Mutating a minibinder against a type I restriction modification specificity protein

The target is the type I restriction modification DNA specificity protein from Fibrobacter sp. UWS1, possibly a single domain of it.

Target sequence: MAKNRVKLNMEMKKHKLGDIGEVRMCKRILKEETNTVSGIPFFKIGTFGDVADVFISRKKFEEYKAKYSYPKKGDVLISAAGTIGRTVVFNGEEAYFQDSNIVWIENDETKVVNALLYYAYKNVKWKVSNGSTILRLYNDDLRRTEIIVPADISVQKKIASVLSVPPKLNLENFNKANKGFRQVGWLAQ

Starting binder sequence: MTLEEYVVELAKEEGSPGTVLRYAVAEAVLSVMKMMGIDPSTVPFDVDKVGERAEEVLEELEEEEE

Backbone model:
Amino acid sequence: MAKNRVKLNMEMKKHKLGDIGEVRMCKRILKEETNTVSGIPFFKIGTFGDVADVFISRKKFEEYKAKYSYPKKGDVLISAAGTIGRTVVFNGEEAYFQDSNIVWIENDETKVVNALLYYAYKNVKWKVSNGSTILRLYNDDLRRTEIIVPADISVQKKIASVLSVPPKLNLENFNKANKGFRQVGWLAQ
Amino acid sequence: MTLEEYVVELAKEEGSPGTVLRYAVAEAVLSVMKMMGIDPSTVPFDVDKVGERAEEVLEELEEEEE
């Protein structure tokens, strides 16, 4: 009896990513505009999804955020070079991202919600092209990529709410764990 | 634990109303993931959210009886 009442509308729909929204990237940051000391974290392909090792000034950040494309909380960022297909959900904390190598779909969530898009990306086999000497996920190949999701947005939200992001190992969590271990070690000595 | 393992564990439990609803929710999510082509073993799930969804369904059924 209750089992029948939980049955979701299981109609599925295929979307090309280019039909979900426009591909966006941040404005290019020049090397001389970065520093290793302080400011707004600037993520390049090698630090994307981890801890930034270079920063930009708040002045540069505010200017570029106001003038150019910038992700909204929930947008799914994806690497187009290096470890191609690495995905991170933008959490809204102030950060800036390397142009062209880190991109996202400007998604109004009318067709696919970002929370589910993140999980749909995990099953994608990205087409990687060698335009010259370096392998990349080009914007046209990204736009042509197809995903299959529930047609009903409310079903998408329900599915995504049950799924969880895998626990991240990052410097803050690592430092907390090491601090706790060191405290126990000191006490034992 | 994977969602597939959780569905199996729920199937072994005696069918209290809460367990039946949790099973139905978990099985529906698993079915959709498979239709999306997602390998369920590669994606963790939130047991508490399964419970919350099951409670929402129960509340809906109780309201309909009034």

Nothing here was measured in a lab: the structures and the effect of each mutation are computer predictions.

Round 1. Y23K+R53K is predicted to leave binding about the same, so the starting design remains the current lead. Position 23, in the binder's second helix, has no consistent target contact as tyrosine or lysine. In the third helix, Arg53 rests against the target's Lys158, whereas Lys53 only grazes Lys158, Ser161 and Val162. Lysine keeps a long, positively charged side chain, which may be why the exchange is tolerated.

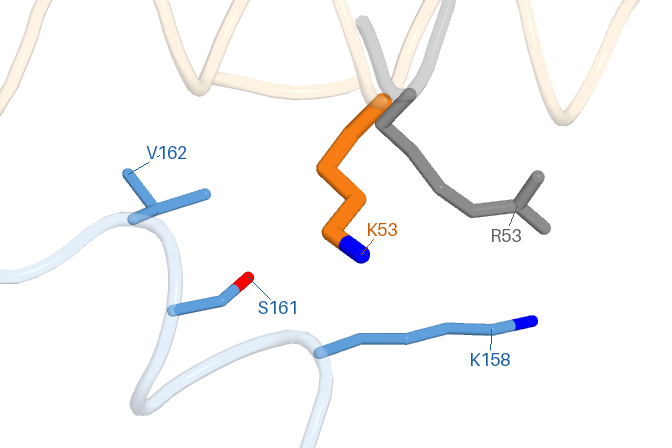
R53K beside the target's Lys158, Ser161 and Val162, with the old side chain in gray, the new one in orange and target residues in blue. These views use one predicted model apiece and draw its polar contacts as dashes; the discussion ignores those that don't recur across predictions.

Round 2. S31V makes no appreciable difference to predicted binding and is not kept. Ser31, in the second helix, just brushes the target's Met10, and the more hydrophobic valine finds no lasting partner. Elsewhere, the binder's Pro44 gains contact with the target's Ser164, while the binder's Met35 loses Met10.

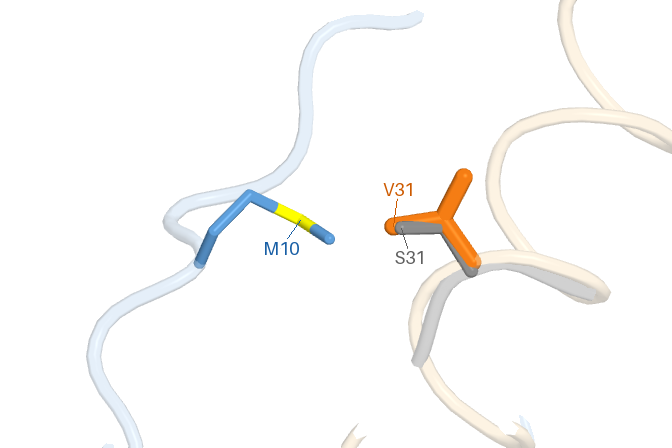
S31V near the target's Met10.

Round 3. V43I is predicted to weaken binding and is dropped. Val43, in the loop between the binder's second and third helices, sits against the target's Tyr119 and Leu163. Isoleucine adds just one carbon, yet the variant cannot be placed reliably on the target. The inference is that this spot has little spare room.

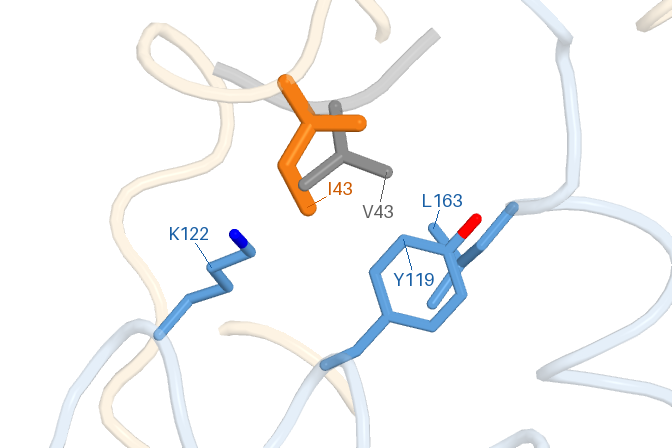
V43I with the target's Tyr119, Lys122 and Leu163.

Round 4. With D46I+K49Q, predicted binding weakens sharply, and the current lead stands. The binder's loop residue Asp46 makes a backbone-to-backbone hydrogen bond with the target's Val162, and Lys49, in the third helix, lies against the target's Ser161. The variant has no trustworthy pose. Aspartate often stabilizes the start of a helix, which isoleucine does poorly, but either mutation could be responsible.

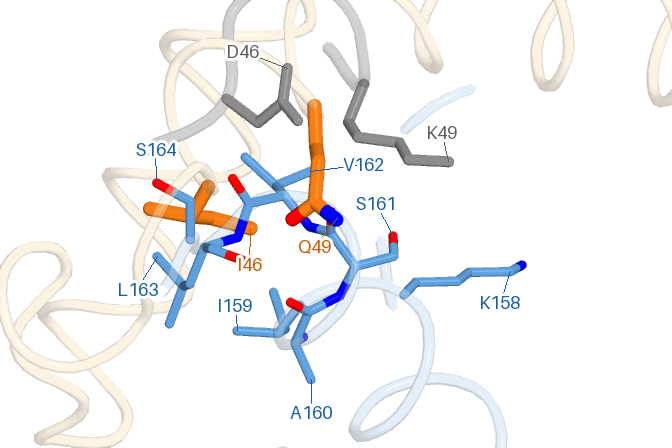
D46I+K49Q laid onto the earlier design's pose, along the target's Lys158 to Ser164.

Round 5. P44E+F45V is predicted to strengthen binding and becomes the current lead. In the binder's loop, Pro44 had touched the target's Pro166, and Phe45 its Val162. Now Glu44 has no regular partner and Val45 only skims Leu163. The pose shifts, bringing the binder's Val29, Arg53 and Leu61 against the target's Leu163, Ser161 and Lys158, respectively. Meanwhile the binder's Val43 leaves Leu163, and Asp46 loses its backbone bond. Removing a rigid proline and a bulky ring may let the helices settle better, though the two effects cannot be separated.

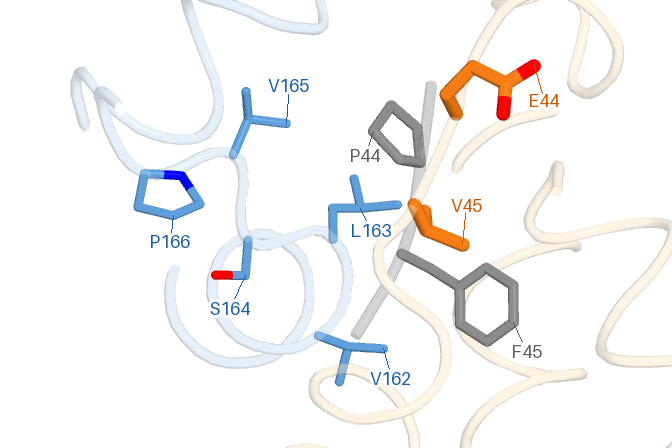
P44E+F45V beside the target's Val162 to Pro166.

Round 6. M33Q+D39E is predicted to weaken binding greatly and is discarded. Met33, in the binder's second helix, packs against the target's Leu163, while Asp39, in the loop, makes no consistent contact. No reliable complex emerges for the variant. Putting a polar amide against leucine is the likelier cause, although Q33 is not tested apart from the loop mutation.

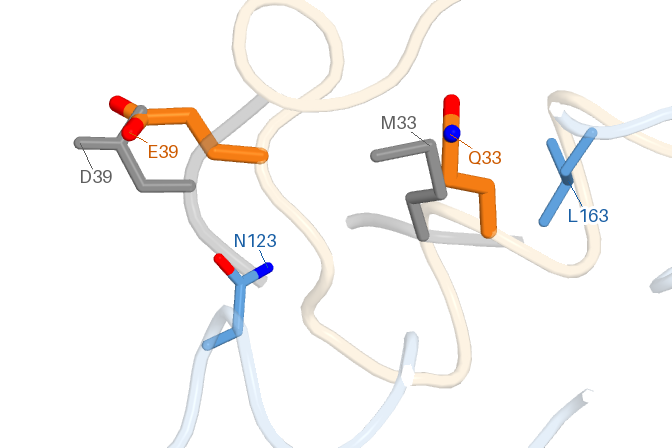
M33Q+D39E with the target's Asn123 and Leu163.

Round 7. V50A+L58R brings a large drop in predicted binding, so the current lead is unchanged. The binder's Val50 and Leu58, both in the third helix, only lightly touch the target's Val162 and Val6, respectively, and the variant's placement is uncertain. Such faint contacts do not explain the loss. Shrinking one hydrophobic residue and making the other charged might disturb the binder's own packing.

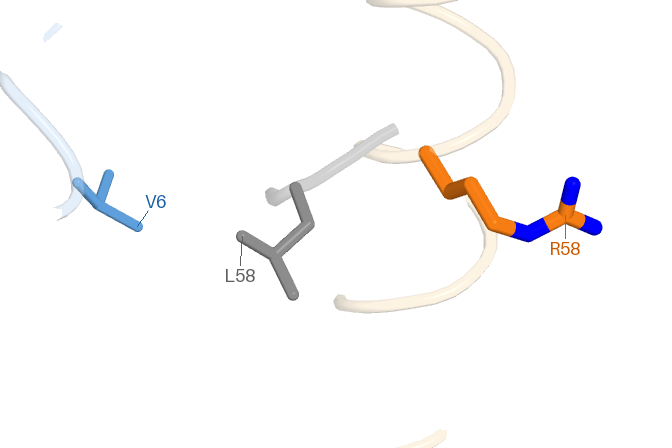
L58R laid onto the earlier design's pose, near the target's Val6.

Round 8. M36I is predicted to weaken binding severely and is set aside. Met36, near the end of the binder's second helix, reaches into a hydrophobic patch formed by the target's Leu116, Ala120, Val149 and Pro150. With isoleucine, no dependable pose is found. Both residues are nonpolar, so shape probably matters: methionine is long and flexible, whereas isoleucine is shorter and branches next to the backbone.

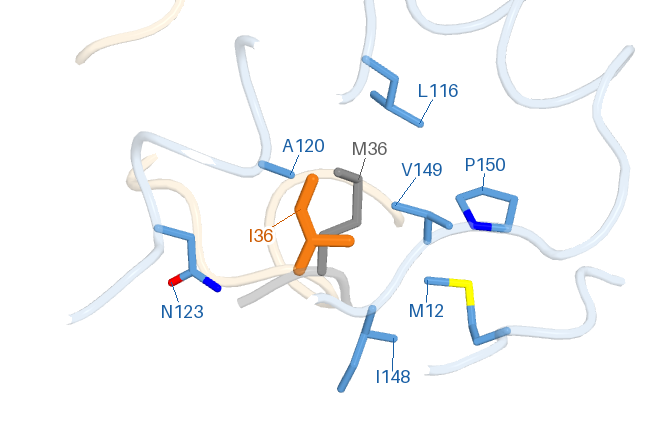
M36I among target residues including Leu116, Ala120, Val149 and Pro150.

Round 9. For M36Q+E64R, predicted binding is much weaker, and neither mutation is kept. The variant cannot be confidently positioned. Glutamine is unbranched near the backbone, like the binder's Met36, but offers a polar tip to the same hydrophobic patch. In the third helix, Glu64 had formed a salt bridge with the target's Lys158, which arginine would repel. Either could do the damage, though rounds 8 and 9 together suggest that position 36 needs both reach and nonpolar character.

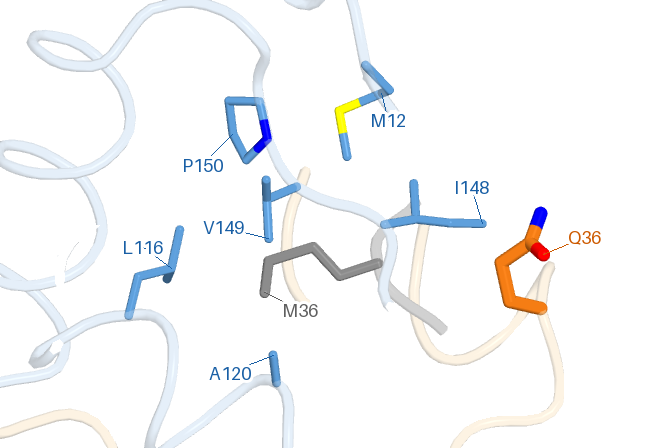
M36Q laid onto the earlier design's pose, with target residues including Leu116, Ala120, Val149 and Pro150.

Round 10. R53G is predicted to weaken binding and is not carried forward. In the current lead, Arg53 lies across the target's Ser161 and Val162, and glycine gives up those contacts. The pose moves: the binder's Glu44 and Asp46 gain backbone bonds to the target's Ser164 and Val162, and Lys49 meets Val162. However, the binder's Ala24, Val29 and Val57 lose the target's Val6, Leu163 and Lys158. Since lysine was tolerated in round 1, position 53 seems to need a long side chain, or at least one that supports a helix better than glycine.

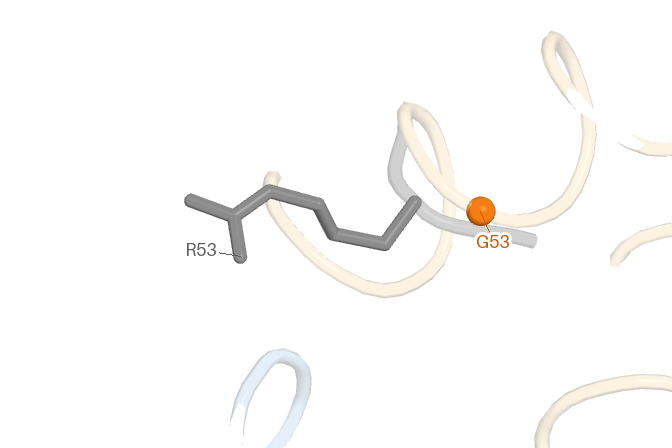
R53G, with the old binder laid onto the new pose and no target residue close enough to draw.

Round 11. Predicted binding strengthens with V20S, and this variant becomes the current lead. Val20, in the binder's second helix, has no persistent target contact, and Ser20 merely grazes the target's Ala2. A small polar residue may suit this peripheral position, but the contacts do not account for the gain.

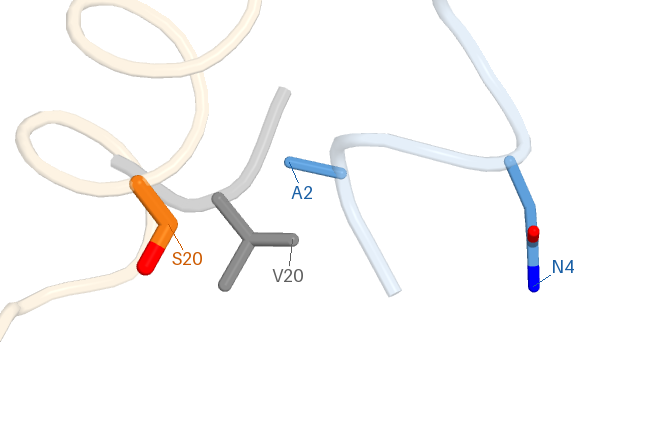
V20S near the target's Ala2 and Asn4.

Round 12. M35D is predicted to weaken binding, so methionine stays. The binder's Met35, in the second helix, nestles against the target's Met10 and Met12, while aspartate reaches only Met12. Losing Met10 was tolerated in round 2, so the more plausible cost is a short, charged side chain against a nonpolar surface.

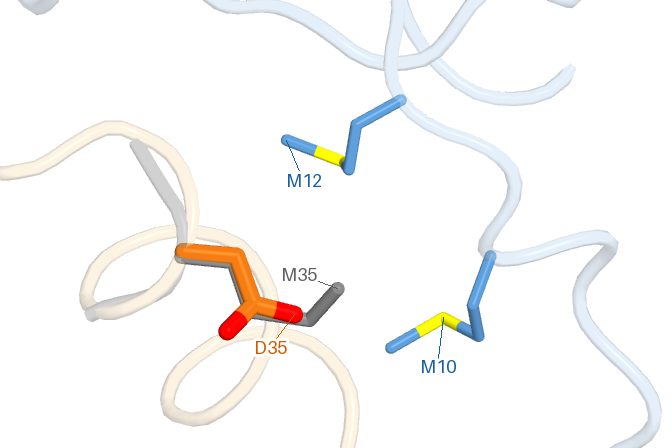
M35D with the target's Met10 and Met12.

Round 13. M33F+I38V is predicted to strengthen binding and takes over as the current lead. Where the binder's Met33 touched only the target's Leu163, Phe33 spans Leu116, Tyr119, Ile159 and Leu163. In the binder's loop, Val38 keeps the Tyr119 contact of Ile38 and adds Asn123. The pose shifts, and the backbone of Glu44 hydrogen-bonds to the target's Tyr119 and Ser164, with Val45 also bonding to Ser164. The binder's Ala24 and Val25 leave the target's Val6, and Val29 leaves Ile159. An aromatic ring filling a hydrophobic hollow is an appealing explanation, but the gain belongs to the pair.

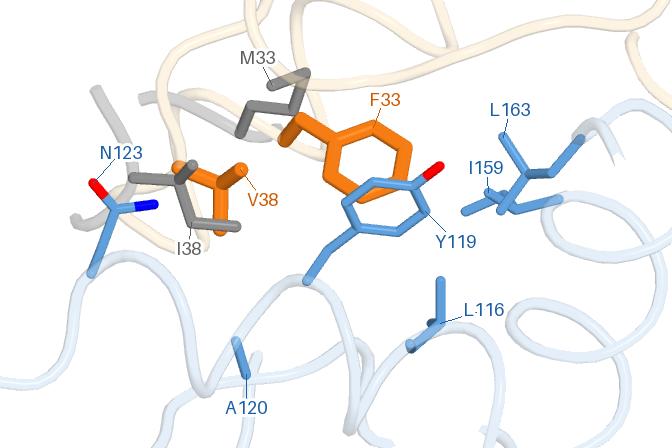
M33F+I38V with the target's Leu116, Tyr119, Ala120, Asn123, Ile159 and Leu163.

Round 14. V38W+E65Y is predicted to weaken binding by a wide margin and is rejected. The binder's Trp38 adds the target's Leu116 and Ala120 to the Tyr119 and Asn123 that valine touched. At the end of the third helix, Glu65 had brushed the target's Leu8 and Asn9, and tyrosine finds no stable partner. The binder's Met36 gains the target's Met12, but Phe33 loses Leu116 and Tyr119, and Val32 loses Pro150. Tryptophan appears to crowd its neighbors off the target, although E65Y may contribute.

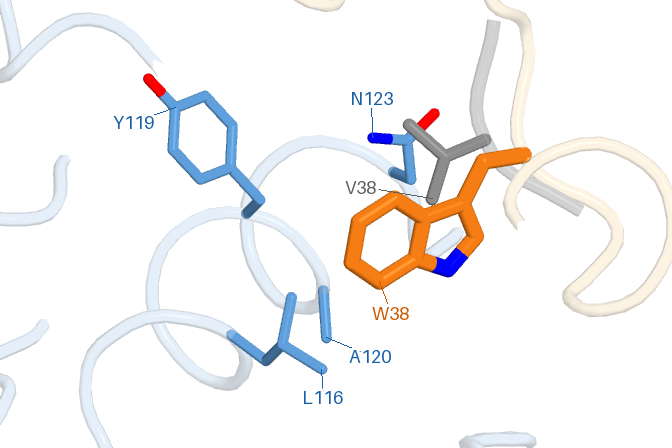
V38W with the target's Leu116, Tyr119, Ala120 and Asn123.

Round 15. E44K leaves predicted binding essentially unchanged, and the current lead keeps Glu44. Lysine in this loop position makes the same hydrogen bonds to the target's Tyr119 and Ser164, and the binder's Glu64 loses contact with the target's Val155. Position 44 bonds through its backbone, which probably explains why reversing its charge matters so little.

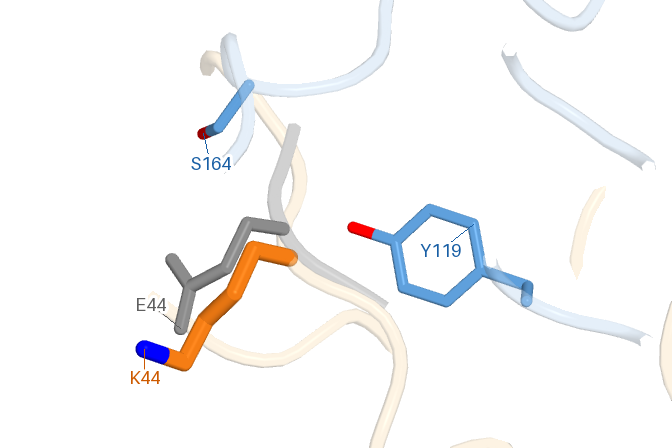
E44K beside the target's Tyr119 and Ser164.

The best design overall is the lead from round 13, carrying V20S+M33F+I38V+P44E+F45V. It is predicted to bind far more strongly than the starting design, with a confidently modelled interface.

Final binder sequence: MTLEEYVVELAKEEGSPGTSLRYAVAEAVLSVFKMMGVDPSTVEVDVDKVGERAEEVLEELEEEEE

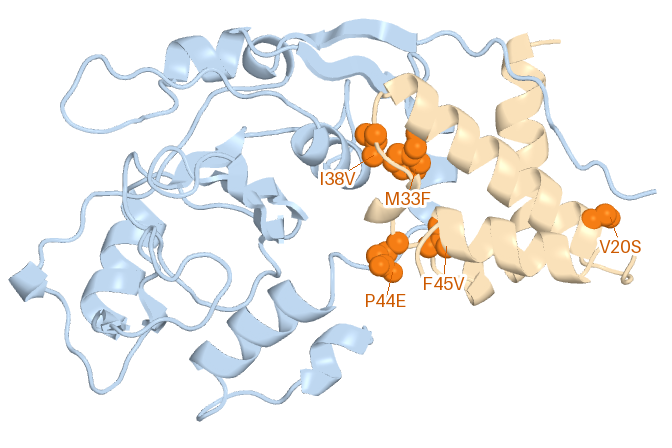
The whole final complex, with the target in pale blue, the binder in pale orange and the side chains that differ from the start as orange spheres.

The predictions favor a hydrophobic face on the binder's second helix. Val32 covers the target's Met10, Pro150 and Ile159, and aromatic Phe33 lies among Leu116, Tyr119, Ile159 and Leu163. Long, nonpolar methionines suit position 35, against the target's Leu8 and Met12, and position 36, against Leu116, Val149 and Pro150.

In the binder's loop, they favor compact valines at 38 and 43, beside the target's Tyr119, and a backbone able to form hydrogen bonds: Gly37 to Asn123, position 44 to Tyr119 and Ser164, Val45 to Ser164, and Asp46 to Val162. Either charge serves at 44. Away from this core, serine is preferred to valine at 20.

On the third helix, the favored design has a long side chain at 53 against the target's Ser161, a salt bridge from Glu56 to Lys158, and nonpolar Val50, Val57, Leu58 and Leu61 against Val162, Lys158, Val6 and Ile159, respectively. The binder's Glu60 and Glu64 pack against the target's Val155 but lie near the like-charged Asp152, a possible cost that no round isolates.

The predictions argue against aspartate at 35, isoleucine at 36 or 43, and glycine at 53. With less certainty, because these mutations came in pairs, they also disfavor glutamine at 33 or 36, tryptophan at 38, and the combinations D46I+K49Q and V50A+L58R.